Interviewer: The target is a Rieske domain-containing protein from the Terrabacteria group.

Target sequence: MSWTKVLSVDSLAPGARQVVKVGENSILLINNNGQFHAVGNRCPHLKLSMTKGQITEDGAIVCPWHRSSFDLCSGAVKDWITWPPVVNKAMAAVSQPQALPVYPLRIEDGSIWIDA

Starting minibinder: GRKKLLDYAEKLFKEAYEKLPPEYKKFAKKLRLLYNSFMINLAETGVDDEEDIKKAIEFELKVSALIFPSEEVKNIIRKMYRKMFEFAKEYRKQ

The two are predicted to dock like this:
Amino acid sequence: MSWTKVLSVDSLAPGARQVVKVGENSILLINNNGQFHAVGNRCPHLKLSMTKGQITEDGAIVCPWHRSSFDLCSGAVKDWITWPPVVNKAMAAVSQPQALPVYPLRIEDGSIWIDA
Amino acid sequence: GRKKLLDYAEKLFKEAYEKLPPEYKKFAKKLRLLYNSFMINLAETGVDDEEDIKKAIEFELKVSALIFPSEEVKNIIRKMYRKMFEFAKEYRKQ
Repeated sequence: MSWTKVLSVDSLAPGARQVVKVGENSILLINNNGQFHAVGNRCPHLKLSMTKGQITEDGAIVCPWHRSSFDLCSGAVKDWITWPPVVNKAMAAVSQPQALPVYPLRIEDGSIWIDA
Repeated sequence: GRKKLLDYAEKLFKEAYEKLPPEYKKFAKKLRLLYNSFMINLAETGVDDEEDIKKAIEFELKVSALIFPSEEVKNIIRKMYRKMFEFAKEYRKQ
């Protein structure tokens, strides 16, 4: 594992996000009102894209497919497969909750660095 | 427009429903729930990647198998989802 310079900090405005690739990892960079996060861009459930996931007021990212949610700081599962209503229990019964990968991030000399 | 997308989606569902073995037709409400949620996912994600849609459809079939444990029904449902994805993809190009 090593630190990789991935982006100028100024290119990731508040509320913005961008997918970067570091080695084999597809990583979603997020600027959540001045708080920067680097998370796996593939939902642990089915490895579908997290790119369009909504971010909640309490600091979680929500997978757009079946609405599993993950803490942005730790990647811990907050909710697992909460949608669609009625059938989500059956969908959860055929799957195992898994955390979203979170990557160390630092800002140095105007650039974002990720340890992946 | 949007009416054209919704009309095609309904046509596909009716075709799949008509092909269901009689013993499974009583579960049409649950099939429509799964189908409607799939269409919402197509719209919200904008998916056009073949590997992603294959994964999404196979999961939908895994869930549907809890209601319809039949390979014949699985194939009917797979075709419905696949056709809807292809139409939604072409619709977005317009």

Designer: All structures and binding effects here are computed, not measured, and may be mistaken.

Interviewer: Would K55N tighten or loosen the predicted grip on the target?

Designer: Neither, likely. Lys55, in the binder's third helix, rests against the target's Leu48. The shorter asparagine only grazes the target's Leu46, so the lysine's contact seems to be worth little. The starting design remains the template.

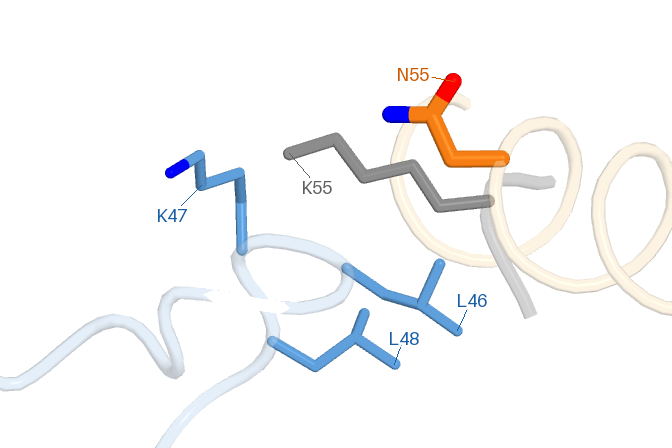
K55N beside the target's Leu46, Lys47 and Leu48, with the old side chain gray, the new one orange and the target blue. Each close-up shows one of several predicted models, with close polar atoms joined by dashes; a bond that most other predictions lack is treated as absent in the text.

Interviewer: How does I40A alter the interaction?

Designer: It leaves the predicted interaction about the same. Ile40, in the binder's second helix, lies against the target's Trp83, which alanine hardly reaches. The binder's Thr45 also leaves the target's Trp65. Both contacts appear dispensable here, and the template stands.

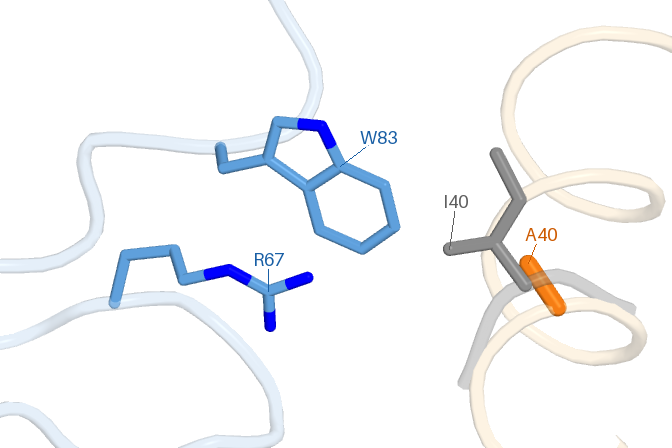
I40A with the target's Arg67 and Trp83.

Interviewer: Do Y17L and K55N together strengthen the binder's hold?

Designer: No, predicted binding stays roughly where it was. Position 17, in the binder's first helix, has no lasting target contact with either side chain. Asn55 again gives up the target's Leu48, just brushing Leu46 and Lys47. Neither substitution is kept.

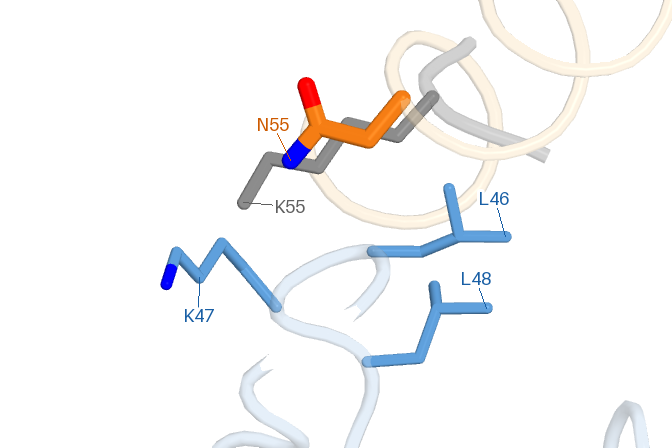
K55N with the target's Leu46, Lys47 and Leu48.

Interviewer: How does K55I affect the thermodynamic favourability of binding?

Designer: It goes up in the prediction. Isoleucine meets the target's Leu48 as lysine does, but a compact, branched hydrocarbon may seat the helix better. The binder's Asn41 and Asp52 gain hydrogen bonds to the target's backbone at Pro64 and Ser49 respectively, and its Val47 reaches the target's Lys52. Some packing against the target's Trp65, Trp83 and Val87 is lost. K55I enters the template.

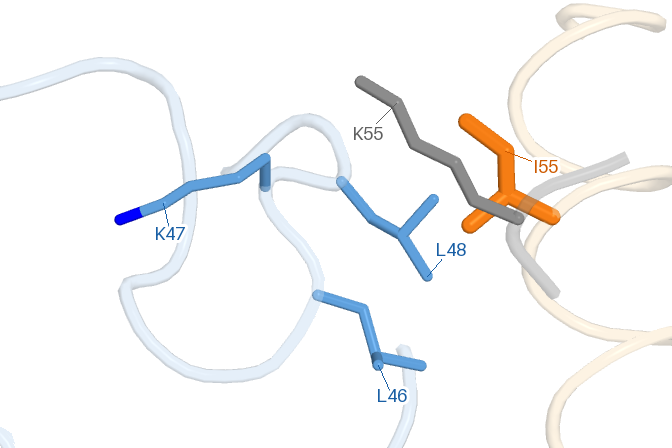
K55I with the target's Leu46, Lys47 and Leu48.

Interviewer: Would S37L with V47W tighten or loosen the grip?

Designer: Loosen it, by the prediction. In the binder's second helix, Leu37 adds the target's Pro85 to serine's partners, Trp83 and Pro84. In the following loop, Val47 nestles against the target's Lys52, Pro64 and Trp65, whereas tryptophan keeps only Trp65. The ring may be too bulky, though either substitution could be responsible. Both are dropped.

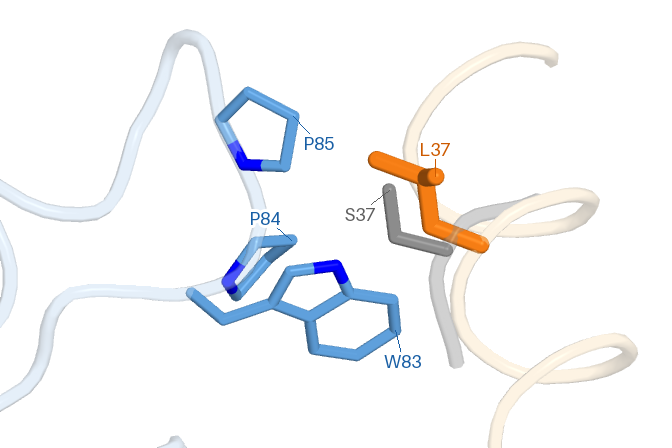
S37L with the target's Trp83, Pro84 and Pro85.

Interviewer: What do F59P and E60D do to the interaction?

Designer: The modelled interaction is diminished. The binder's Phe59 spreads across the target's His45, Leu46, His66, Met91 and Val94. Proline retains only Met91 and also tends to disrupt a helix. Its neighbour at 60 makes only glancing contact as glutamate or aspartate. Losing the ring is the likelier cause, though it isn't isolated. The template holds.

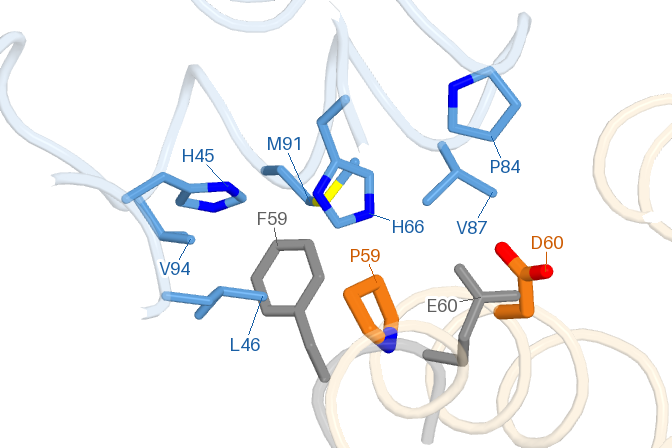
F59P and E60D with the target's His45, Leu46, His66, Pro84, Val87, Met91 and Val94.

Interviewer: Does L34H with N41Y strengthen the hold?

Designer: No, predicted binding gets far weaker, and the binder has no reliable placement. Both positions are in its second helix. Leu34 only skims the target's Val87 and Met91, but Asn41 hydrogen-bonds to the target's Arg67 and the backbone of Pro64 and Trp65. Tyrosine probably cannot fit that polar niche, although the histidine may contribute. Neither stays.

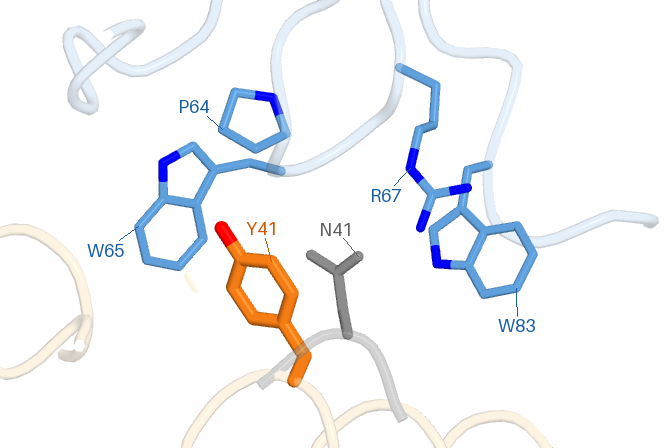
N41Y laid onto the template's pose, with the target's Pro64, Trp65, Arg67 and Trp83.

Interviewer: How does E60S affect the favourability of binding?

Designer: The computed favourability goes down. The binder's Glu60 just brushes the target's His66 and Met91, and serine makes no lasting contact. So small a local change explains little, but the binder also loses Asn41's bond to the target's Pro64 and Val47's contact with the target's Lys52, suggesting a shift in seating. Glu60 stays in the template.

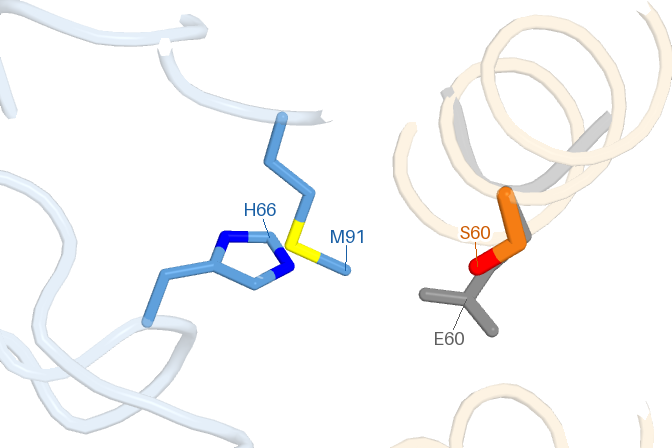
E60S with the target's His66 and Met91.

Interviewer: Would V47I tighten or loosen the grip?

Designer: It is expected to loosen it. Isoleucine keeps the target's Trp65 but loses Lys52 and Pro64. The binder's backbone-directed hydrogen bonds to the target's Pro64 and Ser49 go too, despite new packing along the second helix. Even one extra carbon seems to unsettle this loop, so valine remains.

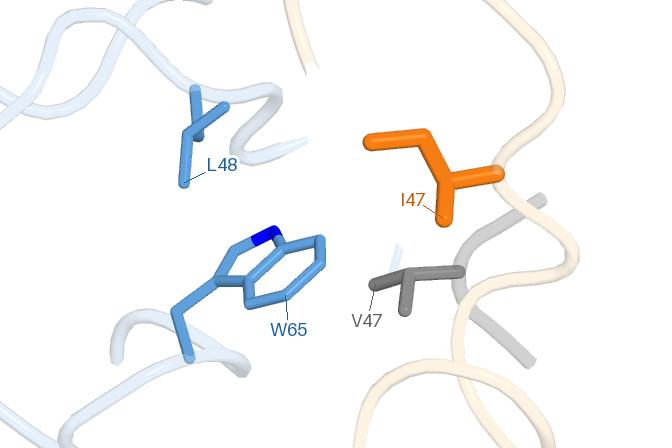
V47I with the target's Leu48 and Trp65, the old binder laid onto the new pose.

Interviewer: State how I55L alters the interaction.

Designer: The predicted interaction is greatly diminished. Leucine slips off the target's Leu48 and only grazes Leu46 and Lys47. The binder's Asn41 and Thr45 also lose their hold on the target's Pro64. These side chains are isomers, so branching position apparently matters more than greasiness, though the contacts don't explain the size of the drop. Ile55 stays.

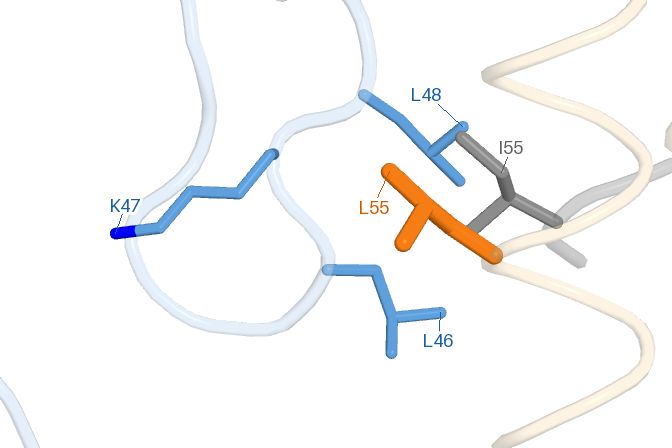
I55L with the target's Leu46, Lys47 and Leu48.

Interviewer: Do I55M and V63G strengthen the hold?

Designer: No, modelled binding gets much weaker. Methionine still meets the target's Leu48 and adds Lys47. Farther along the binder's third helix, Val63 sits against the target's Met91, which glycine scarcely touches. Glycine may leave a gap and soften the helix, while methionine lacks isoleucine's branch. Their effects can't be separated, and both are discarded.

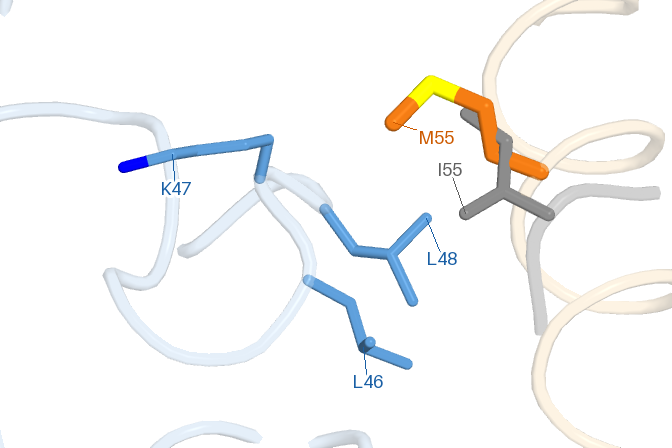
I55M with the target's Leu46, Lys47 and Leu48.

Interviewer: How do S37L and A56L affect the favourability of binding?

Designer: It goes down in the prediction. The binder's Leu37 keeps the target's Trp83 but loses Pro84. Leu56, in the third helix, adds the target's Leu48 to alanine's contact with Trp65. Meanwhile the binder's Asp52 leaves that tryptophan and its Val47 leaves the target's Lys52. The added bulk may displace neighbours. The template is unchanged.

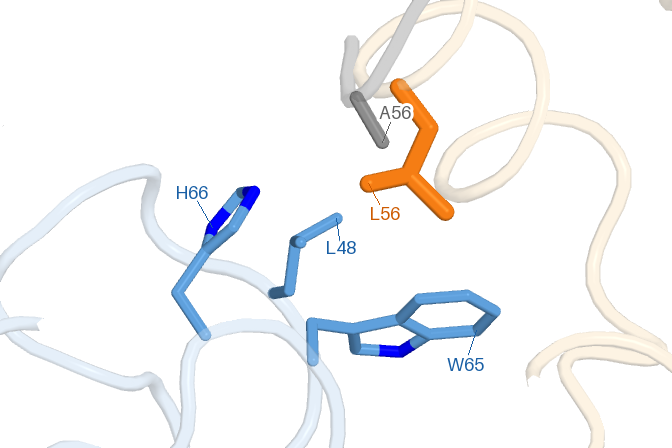
A56L with the target's Leu48, Trp65 and His66.

Interviewer: Would L33F with V47A tighten or loosen the grip?

Designer: Loosen it, according to the model. In the binder's second helix, Leu33 covers the target's Val86 and Val87, while phenylalanine shifts to Pro85 and Val86. Ala47 keeps only the target's Trp65, and the binder's Asp52 loses its bond to the target's Ser49. Alanine may underfill the loop site, but it isn't tested alone. Neither carries forward.

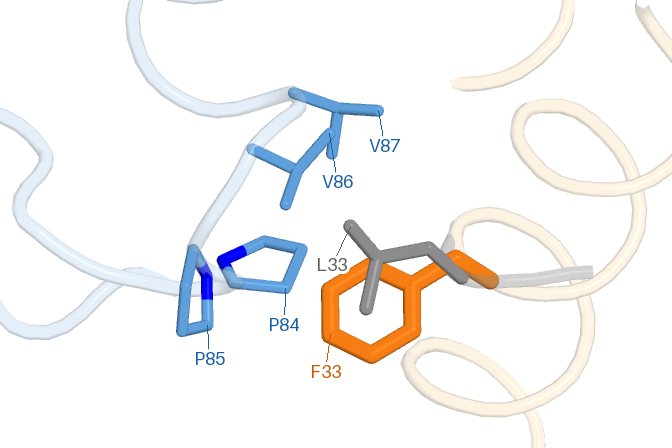
L33F with the target's Pro84, Pro85, Val86 and Val87.

Interviewer: How does N41W alter the interaction?

Designer: The predicted interaction is sharply diminished, with no dependable binding arrangement. Tryptophan replaces the small amide that bonds to the target's Pro64, Trp65 and Arg67. This substitution comes alone, supporting the inference that a large ring doesn't fit here. The template keeps Asn41.

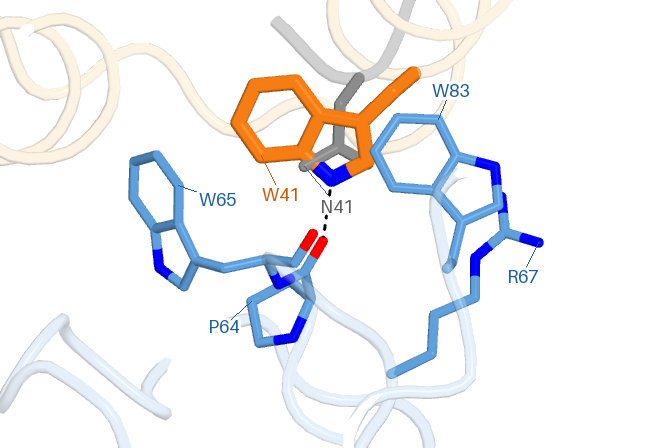
N41W with the target's Pro64, Trp65, Arg67 and Trp83.

Interviewer: Does E60F strengthen the hold?

Designer: No, predicted binding gets far weaker, and again the binder finds no convincing placement. Glutamate's faint contacts with the target's His66 and Met91 hardly account for that. Perhaps a large, wholly nonpolar ring is poorly accommodated there. The substitution is dropped.

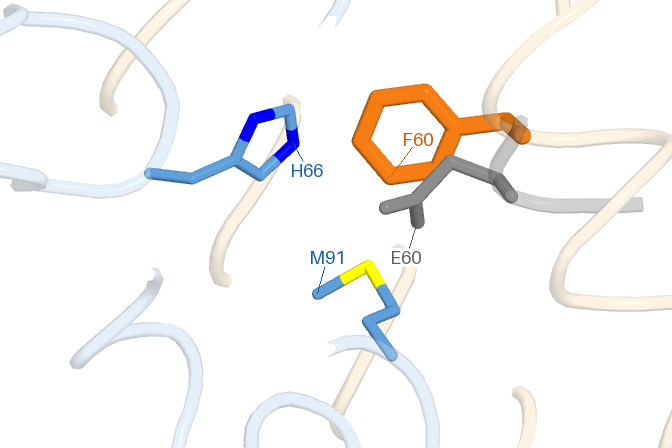
E60F with the target's His66 and Met91.

Interviewer: How do N41E and A56D affect the favourability of binding?

Designer: The computed favourability goes up. The binder's Glu41 gives up asparagine's hydrogen bonds and lies against the target's Trp65, so those bonds aren't indispensable. Asp56 keeps alanine's contact with Trp65 and adds a hydrogen bond to the target's His66. A carboxylate suits a histidine partner and may explain the gain, but credit belongs to the pair. Both join Ile55 in the template.

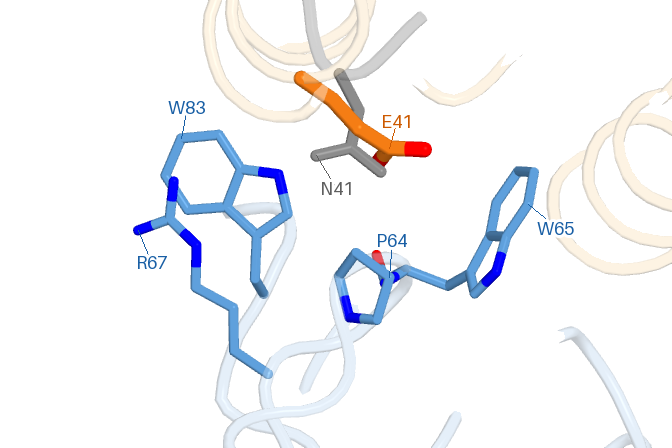
N41E with the target's Pro64, Trp65, Arg67 and Trp83.

Interviewer: Would R2E with S37L tighten or loosen the grip?

Designer: The prediction is that it loosens. Position 2, in the binder's first helix, stays clear of the target either way. Leu37 adds the target's Pro84 to Trp83 and Pro85, but the binder's Lys30 and Leu34 lose the target's Val86 and Val87, and its Asp52 loses the bond to Ser49. Leucine may prop the helix away, though it never appears alone. The template stands.

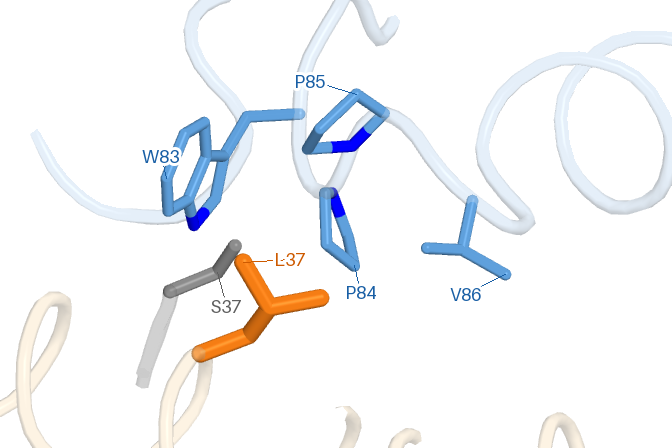
S37L with the target's Trp83, Pro84, Pro85 and Val86.

Interviewer: State how V47A and D52T alter the interaction.

Designer: The modelled interaction is greatly diminished, leaving no trustworthy placement. Asp52, in the binder's third helix, forms a salt bridge with the target's Arg42, bonds to the backbone of Ser49, and touches Leu48 and Trp65. Threonine lacks the charge and probably the reach, while alanine trims the loop's packing against the target's Lys52, Pro64 and Trp65. The losses may compound. Neither is kept.

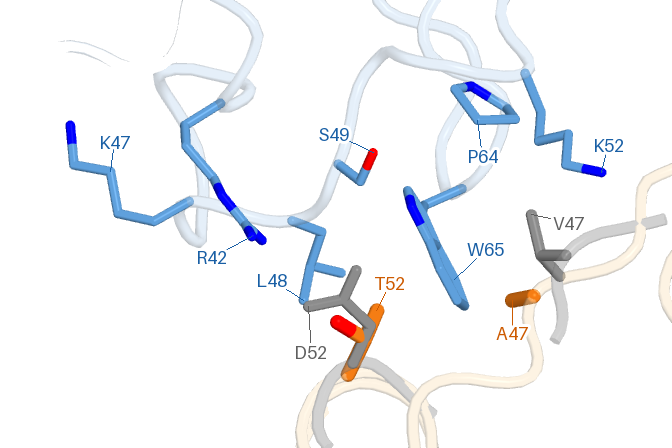
D52T and V47A laid onto the template's pose, with the target's Arg42, Lys47, Leu48, Ser49, Lys52, Pro64 and Trp65.

Interviewer: Do D52H and E60H strengthen the hold?

Designer: Yes, they strengthen predicted binding. The binder's His52 trades the salt bridge for a hydrogen bond to the target's Arg42, keeps the Ser49 backbone bond, and packs against Leu48, Ser49 and Trp65. Position 60 moves from the target's Met91 to Pro84, and the binder's Glu41 gains a hydrogen bond to the target's Trp83. Histidine can both pack and hydrogen-bond, which may suit these sites where threonine and phenylalanine do not, though neither substitution is isolated. Both enter the template.

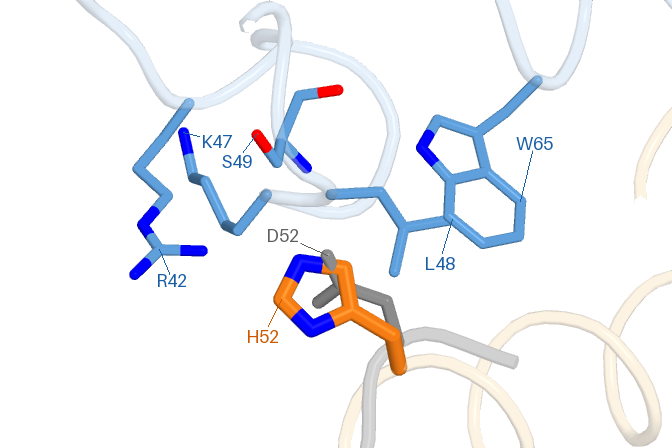
D52H with the target's Arg42, Lys47, Leu48, Ser49 and Trp65.

Interviewer: Which design is best overall?

Designer: That one, carrying N41E, D52H, K55I, A56D and E60H. It is predicted to bind far better than the start, with a confidently modelled interface.

Final sequence: GRKKLLDYAEKLFKEAYEKLPPEYKKFAKKLRLLYNSFMIELAETGVDDEEHIKIDIEFHLKVSALIFPSEEVKNIIRKMYRKMFEFAKEYRKQ

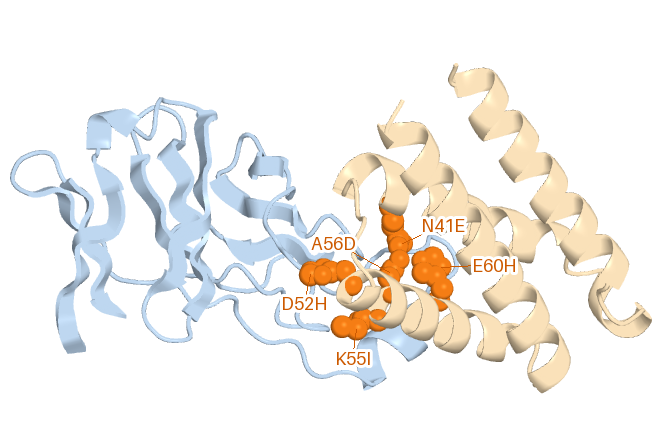
The whole final complex, with the target pale blue, the binder pale orange and side chains that differ from the start as orange spheres.

Interviewer: What does this target want from a binder?

Designer: The predictions favor two helices and their connecting loop, fitted closely to a site made mostly of target loops. For nonpolar packing, they favor the binder's Ile55 against the target's Leu46 and Leu48, and Val47 against Trp65. The binder's Phe59 spreads over the target's His45, Leu46, His66, Pro84 and Met91, with its Val63 also on Met91.

Among polar side chains, they favor the binder's His52 bonding to the target's Arg42 and Ser49, Asp56 to His66, and Glu41 to Trp83, with His60 resting on Pro84, although the evidence comes from paired substitutions. The binder's Glu44 also forms a salt bridge with the target's Arg67, and its small Ser37 sits against Trp83 and Pro84.

On the binder, they argue against large rings at 41, leucine at 55, isoleucine at 47, and serine or phenylalanine at 60. Less certainly, they disfavor leucine at 37, alanine or tryptophan at 47, threonine at 52, and proline or glycine in the third helix. Overall, they favor exact shape and well-placed hydrogen bonds over added hydrophobic bulk.